The target was the anti-sigma factor antagonist.

Target sequence: MNLKIDIQKDGQAYRIKLAGEIDAYTAPKLKEKFMEITEHTEPEIIVDLTDVSYMDSTGLGVFIALLKANKKNNGSLKFVGVSERIKRLFDITGLTDILNVNSQVEGGVK

Starting minibinder sequence: GLSKRELMEIAIALIREALENGDGAPRLIMANYIRYIIDSEDEPEEDNELIYEFFEENKPVFAEMWRKERENQ

In silico complex, binder last:
């Protein structure tokens, strides 16, 4: 259960690149990092999922929590590098519109 | 009304029933509950923990949803 979390601030944006697996063992650390970022005023957050090899419902819960916290701080949130598998997880759960992910599938569309 | 935790327990029970019986719309039940929590304005930090708990404590239910949706593709 390995998850690498790389956070880069680029101007006014936070680019968070995730690599590995998002599950019950890795999600708590990821949530902690996300909440620290949302404490900034109007954060512009881009989550790059290109190298995420596995995600379960715990990962969805973390992303929903991030969306709610970021909304409170008037930030923006978008996901890039969403694989077809992860996009289907969002679609199957009915969360696609909530997470605004359909327009962000750029890295592996088929 | 019901507390957010009580609504969570009801939503999970309805999702389990919909999955077991093959009727209803478990995806819509989940989306409606999550939307309700996100649109709530009253306790954002508590709501964040509740969302995390919703998914963490009910992983088998959501794994079943994943599996059934893949089979219907």

All structures and binding outcomes described here were predicted by computation, and none was measured.

## Design 1: P44A

Binder P44, in helix 3, rested against target K72 and was changed to alanine. Predicted binding was reduced relative to the starting sequence, which remained the template, the best design so far. No reliable complex was obtained, but proline may have helped through its contact or by stiffening the local backbone.

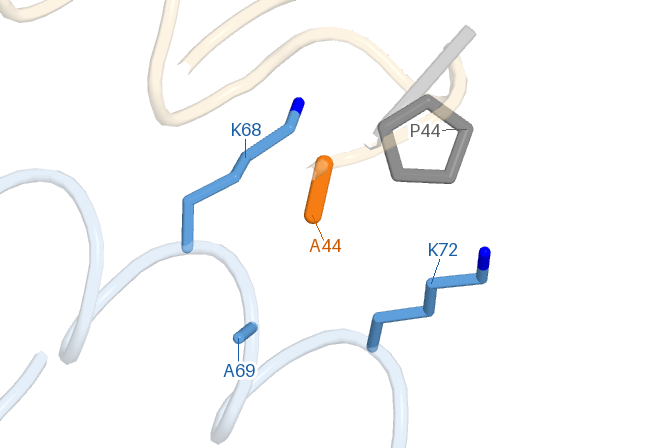
P44A beside target K68, A69 and K72, with the old side chain in gray, the new one in orange and target residues in blue. These views use one predicted model apiece and draw its polar contacts as dashes; the text goes by what most predictions agree on, which may be fewer bonds.

## Design 2: D47Q

In helix 3, binder D47 lay against target K68 and formed a salt bridge with it. Replacing it with glutamine reduced predicted binding, and the edit was set aside. The binder could not be placed with confidence, although loss of the charge pairing is a plausible cause, since glutamine is neutral.

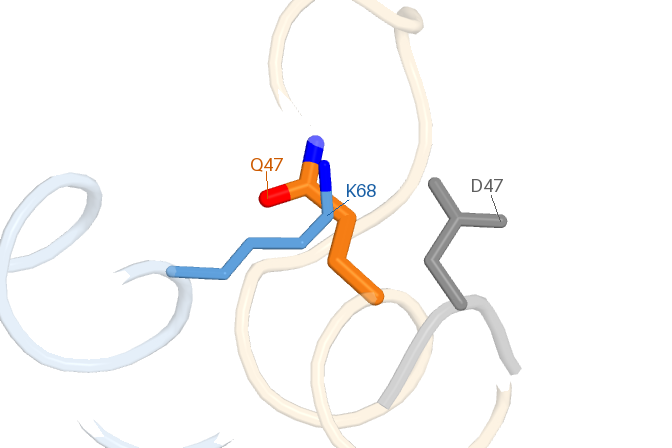
D47Q overlaid on the template's pose, with target K68.

## Design 3: F55D

Aspartate replaced binder F55, whose ring extended from helix 3 onto target S57, L60 and G61. Predicted binding was reduced, so phenylalanine stayed. The variant's position on the target was uncertain. A short, charged side chain would probably cover this surface poorly and be costly to remove from water.

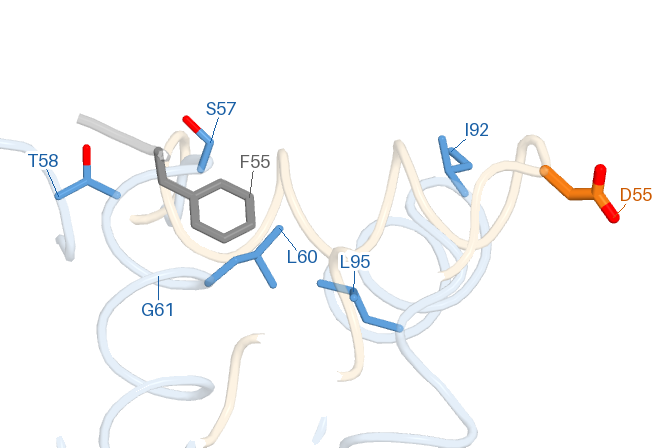
F55D overlaid on the template's pose, with target residues including S57, L60 and G61.

## Design 4: K59N

This edit put asparagine in place of binder K59, the helix 3 salt-bridge partner of target D56. The design showed reduced predicted binding and was not retained. No dependable pose emerged, but a shorter, uncharged side chain would be expected to forfeit the attraction to that aspartate.

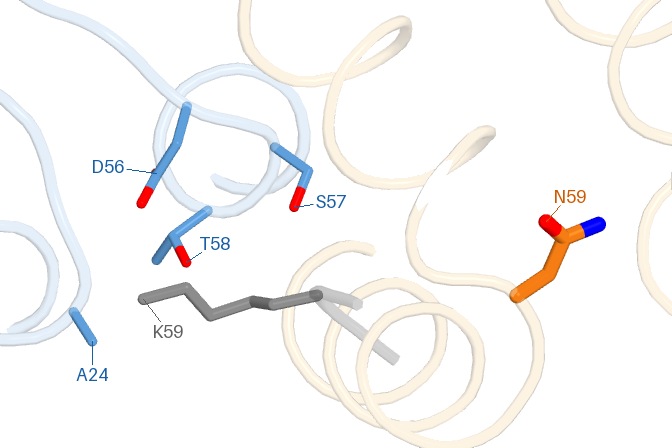
K59N overlaid on the template's pose, near target A24, D56, S57 and T58.

## Design 5: M65I

Binder M65, in helix 3, only grazed target I92 and T93. With isoleucine there, predicted binding was essentially unchanged, and the template kept methionine. The new side chain just reached target I92, suggesting that one marginal nonpolar contact had been traded for another.

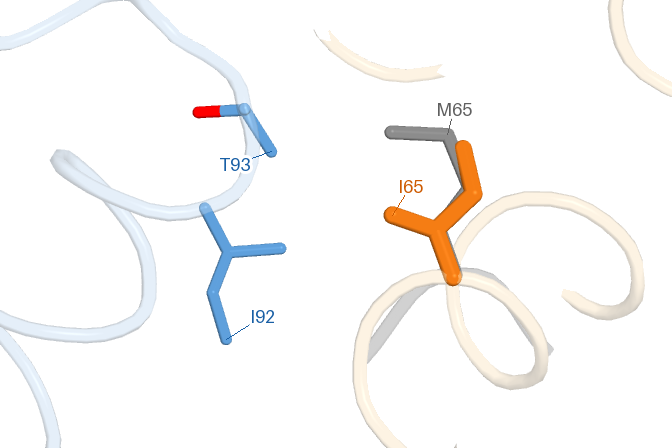
M65I with target I92 and T93.

## Design 6: M30K and R35A

Two residues of binder helix 2 were edited together: M30, which touched target T93, became lysine, and R35, which lay along target I98, became alanine. The pair reduced predicted binding and was discarded. The complex could not be modelled reliably. Lysine may have brought charge into a sheltered site, or alanine may have been too short to reach its partner, but the effects could not be separated.

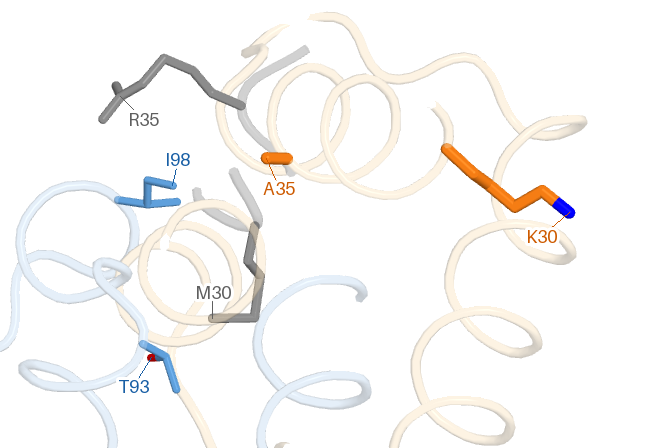
M30K and R35A overlaid on the template's pose, with target T93 and I98.

## Design 7: I34K and F62Y

Binder I34, in helix 2, sat among target I64, L95 and I98, while binder F62, in helix 3, touched target S57. When they became lysine and tyrosine, respectively, predicted binding was reduced, and neither edit was kept. There was no trustworthy pose to inspect. A charge among aliphatic side chains is a likely liability, though the added tyrosine hydroxyl may also have contributed.

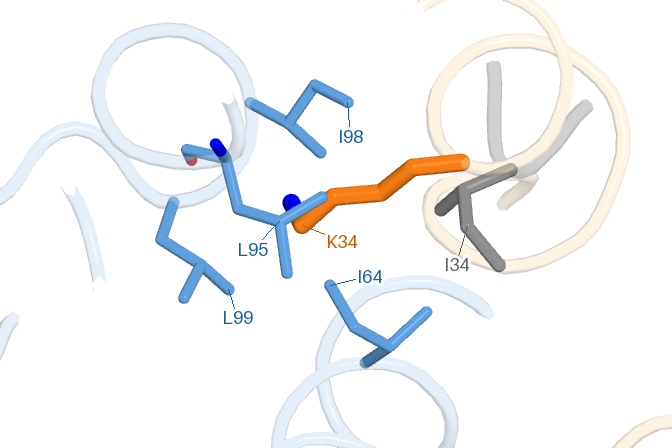
I34K overlaid on the template's pose, with target I64, L95, I98 and L99.

## Design 8: R27S and W66L

Serine replaced binder R27, which reached from helix 2 to target I92, T93 and G94 and hydrogen-bonded to the backbone of D91. Leucine simultaneously replaced binder W66, which lay in helix 3 against target S57, L60, L89 and T93. Predicted binding improved, and this design became the template.

Binder S27 hydrogen-bonded to the backbone of target I92, and binder L66 met target R88, L89 and I92. Binder F62 and M65 gained packing against target T93 and I92, respectively, while binder P44 lost its contact with target K72. Smaller side chains may have let the helices settle more closely around this patch, but neither edit could be credited alone.

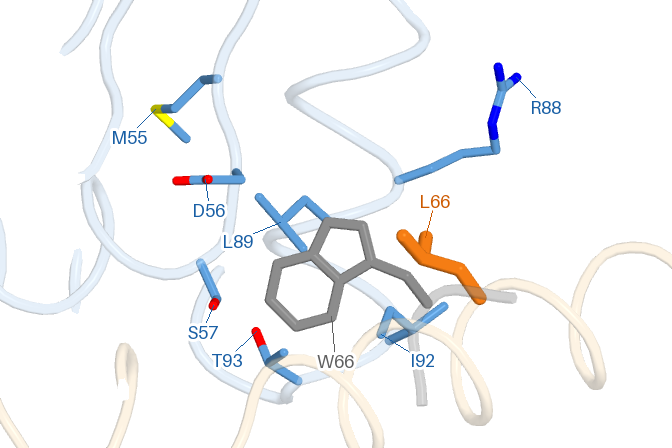
W66L with target residues including S57, R88, L89, I92 and T93.

## Design 9: R70E

Binder R70, in helix 3, had no persistent contact with the target. Reversing its charge with glutamate left predicted binding about the same, and the template stood. E70 formed a salt bridge with target R88, while binder A31 lost contact with target G94. These changes may have offset each other, or an exposed ion pair may have been worth little.

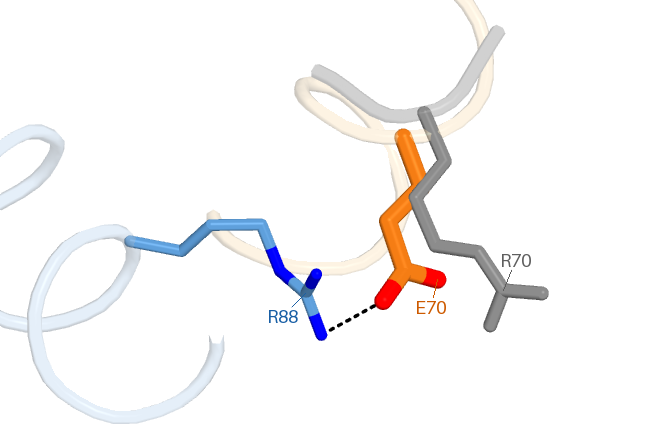
R70E with target R88.

## Design 10: E69A

In the template, binder E69 of helix 3 leaned on target R88 and I92. Shortening it to alanine greatly improved predicted binding, and the edit was carried forward. The earlier packing gave way to a backbone hydrogen bond with target R88. Alanine favors helices and may have relieved crowding or avoided partial burial of a carboxylate, although the contacts alone did not explain so large an effect.

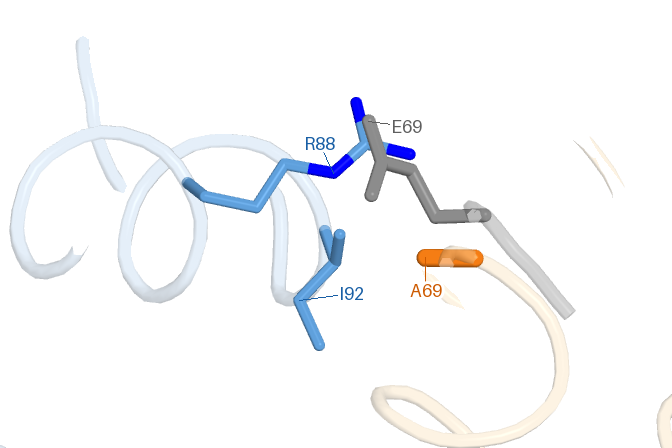
E69A with target R88 and I92.

## Design 11: F62I

Binder F62, now touching target S57 and T93 from helix 3, was changed to isoleucine. The result was improved predicted binding and a new template. Binder I62 kept only the contact with target T93. Elsewhere, binder E56 exchanged its salt bridge with target K31 and its packing against target T58 for a hydrogen bond to T58, and binder I51 lost contact with target A65. The compact, branched side chain probably fitted this space better than the ring.

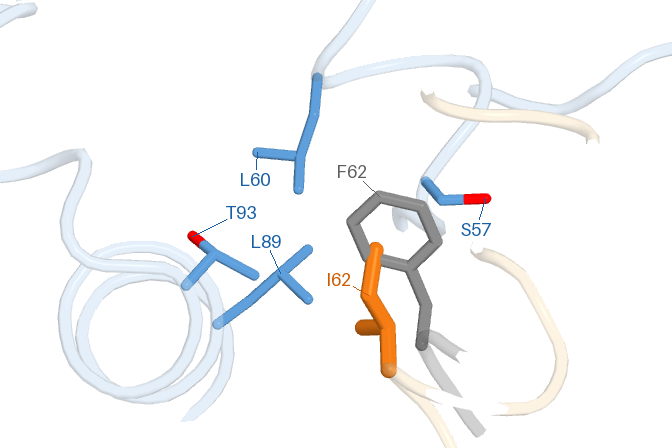
F62I with target S57, L60, L89 and T93.

## Design 12: M30F

Phenylalanine was introduced at binder M30, the helix 2 residue lying against target T93. Predicted binding was sharply reduced, and methionine was retained. The ring reached target L95 as well as T93, but binder E56 lost its hydrogen bond to target T58. A rigid ring may have shifted the interface where flexible methionine could adapt.

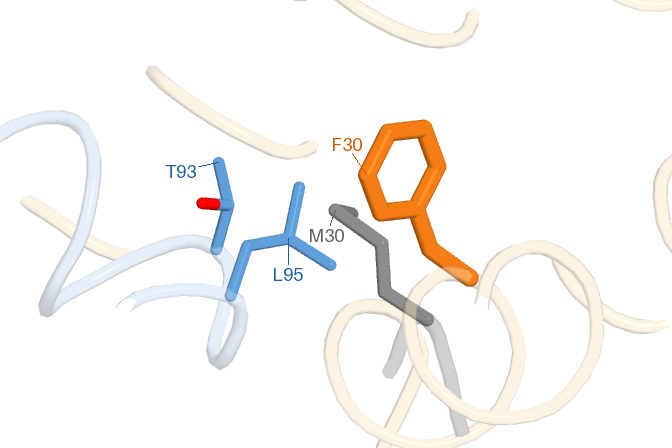
M30F with target T93 and L95.

## Design 13: S40D

Binder S40, a loop residue with a backbone hydrogen bond to target K68, became aspartate. A large reduction in predicted binding followed, and the edit was dropped. The hydrogen bond persisted, so the contacts offered no explanation. One possibility is that extra negative charge disturbed an already acidic stretch of the binder.

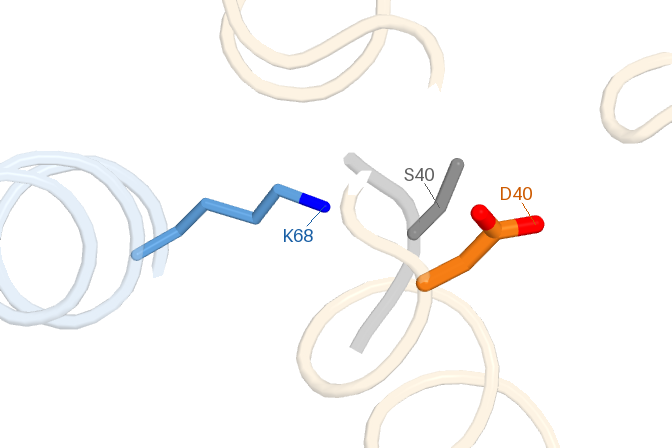
S40D with target K68.

## Design 14: I34F

This design placed phenylalanine at binder I34, where helix 2 met target I64, L95 and I98. Predicted binding was reduced, leaving the template as it was. F34 touched target I64 and L95 but no longer I98, while binder I62 and A69 gained contacts with target S57 and I92, respectively. The patch appeared to select for shape as well as nonpolar character.

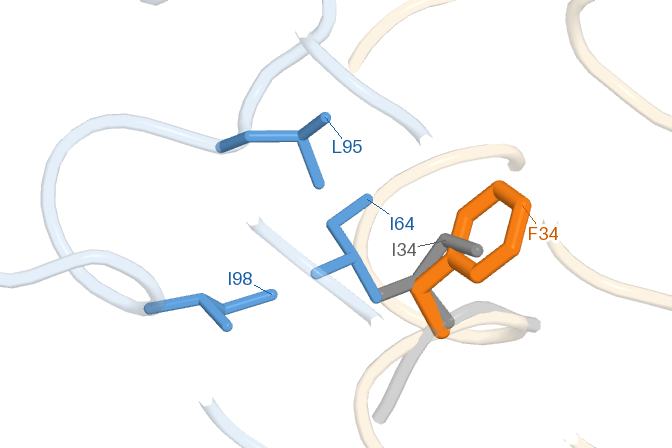
I34F with target I64, L95 and I98.

## Design 15: N48W

Binder N48, in helix 3, made only glancing contact with target A65. Substituting tryptophan strongly reduced predicted binding, and asparagine stayed. No convincing arrangement of the complex was found, perhaps because there was too little room for an indole ring.

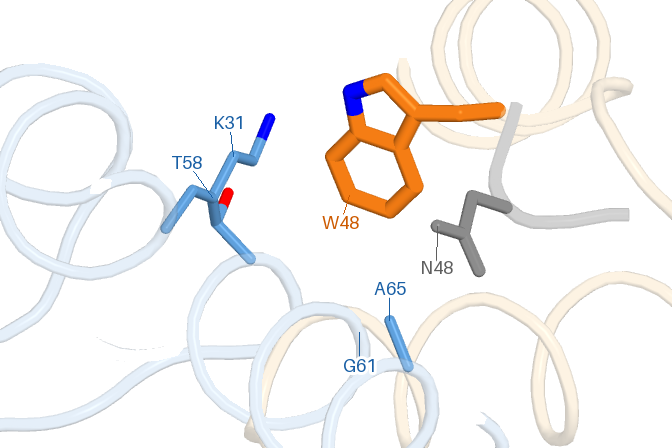
N48W overlaid on the template's pose, with target K31, T58, G61 and A65.

## Design 16: I37W and Y52I

Tryptophan replaced binder I37 in helix 2, which had a backbone hydrogen bond to target K68, and isoleucine replaced binder Y52 in helix 3, which covered target K31, G61 and A65. Together the edits greatly reduced predicted binding, and both were rejected.

W37 kept the hydrogen bond and added packing against target I64, A65 and K68, while I52 touched target G61 and V62. Binder S27, D47 and I51 lost packing against target T93, K68 and G61, respectively. Added bulk at one site, loss of the aromatic ring at the other, or both may have unsettled the fit.

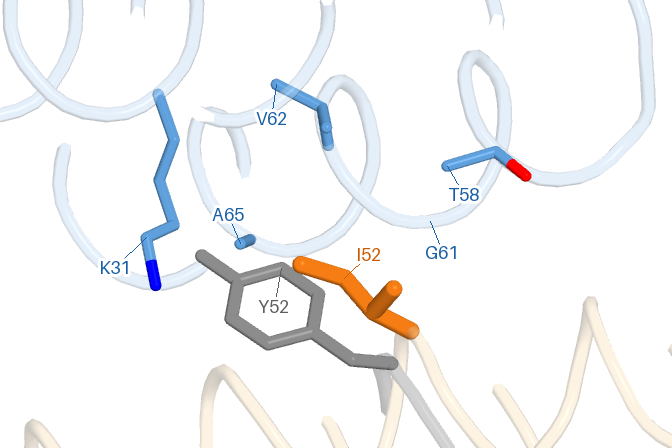
Y52I with target K31, T58, G61, V62 and A65.

## Design 17: E56D

Binder E56, hydrogen-bonded from helix 3 to target T58, was shortened to aspartate. Predicted binding was effectively unchanged, and glutamate remained in the template. The aspartate scarcely reached target T58, while binder I51 regained contact with target A65. The hydrogen bond was probably either minor or compensated by that packing.

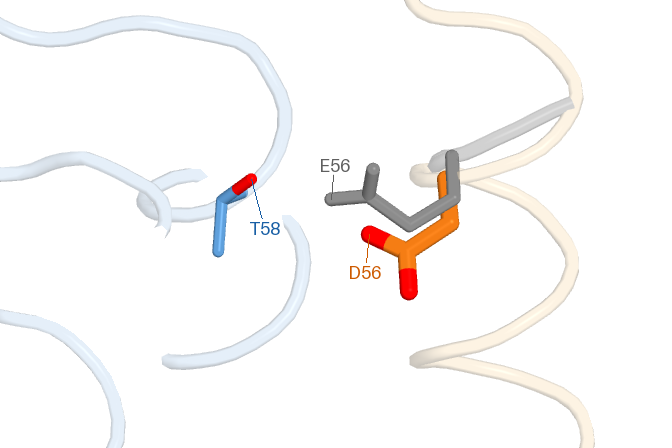
Binder edit E56D with target T58.

## The preferred design and its interface

Design 11 was the best overall, carrying R27S, F62I, W66L and E69A, with predicted binding greatly improved over the start.

Final sequence: GLSKRELMEIAIALIREALENGDGAPSLIMANYIRYIIDSEDEPEEDNELIYEFFEENKPVIAEMLRKARENQ

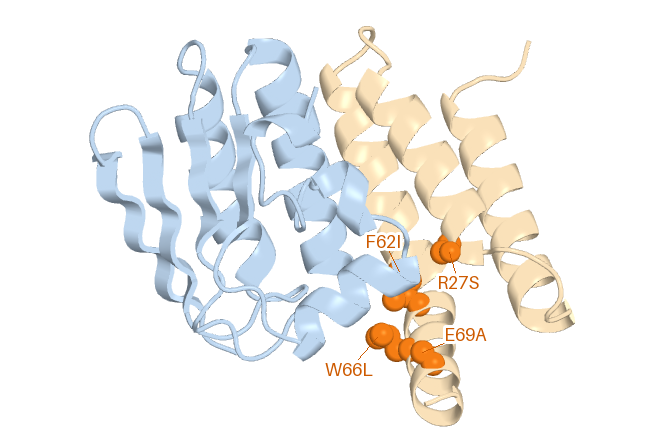
The final complex, with the target in pale blue, the binder in pale orange and side chains that differ from the start as orange spheres.

The predictions favored a closely fitted nonpolar center. Branched, aliphatic I34 of the binder met target I64, L95 and I98, aromatic F55 covered target S57, L60, G61, I64 and L95, and flexible M30 lay against target T93. Binder I38, I51 and Y52 extended this surface, although none was tested alone. Around it, complementary charges were preferred, with acidic binder D47 facing target K68 and basic binder K59 facing target D56. Target K68 also made backbone hydrogen bonds with binder I37, I38 and S40, and proline was preferred to alanine at binder position 44.

Opposite target R88, L89, I92 and T93, the predictions favored smaller binder side chains: isoleucine at 62, alanine at 69, and serine at 27 together with leucine at 66. They disfavored aromatic bulk at binder positions 30, 34 and 48, aspartate at 40 or 55, and neutral amides in place of the charges at 47 and 59. An added contact did not by itself improve predicted binding, which appeared to depend more on side chains that suited the available space.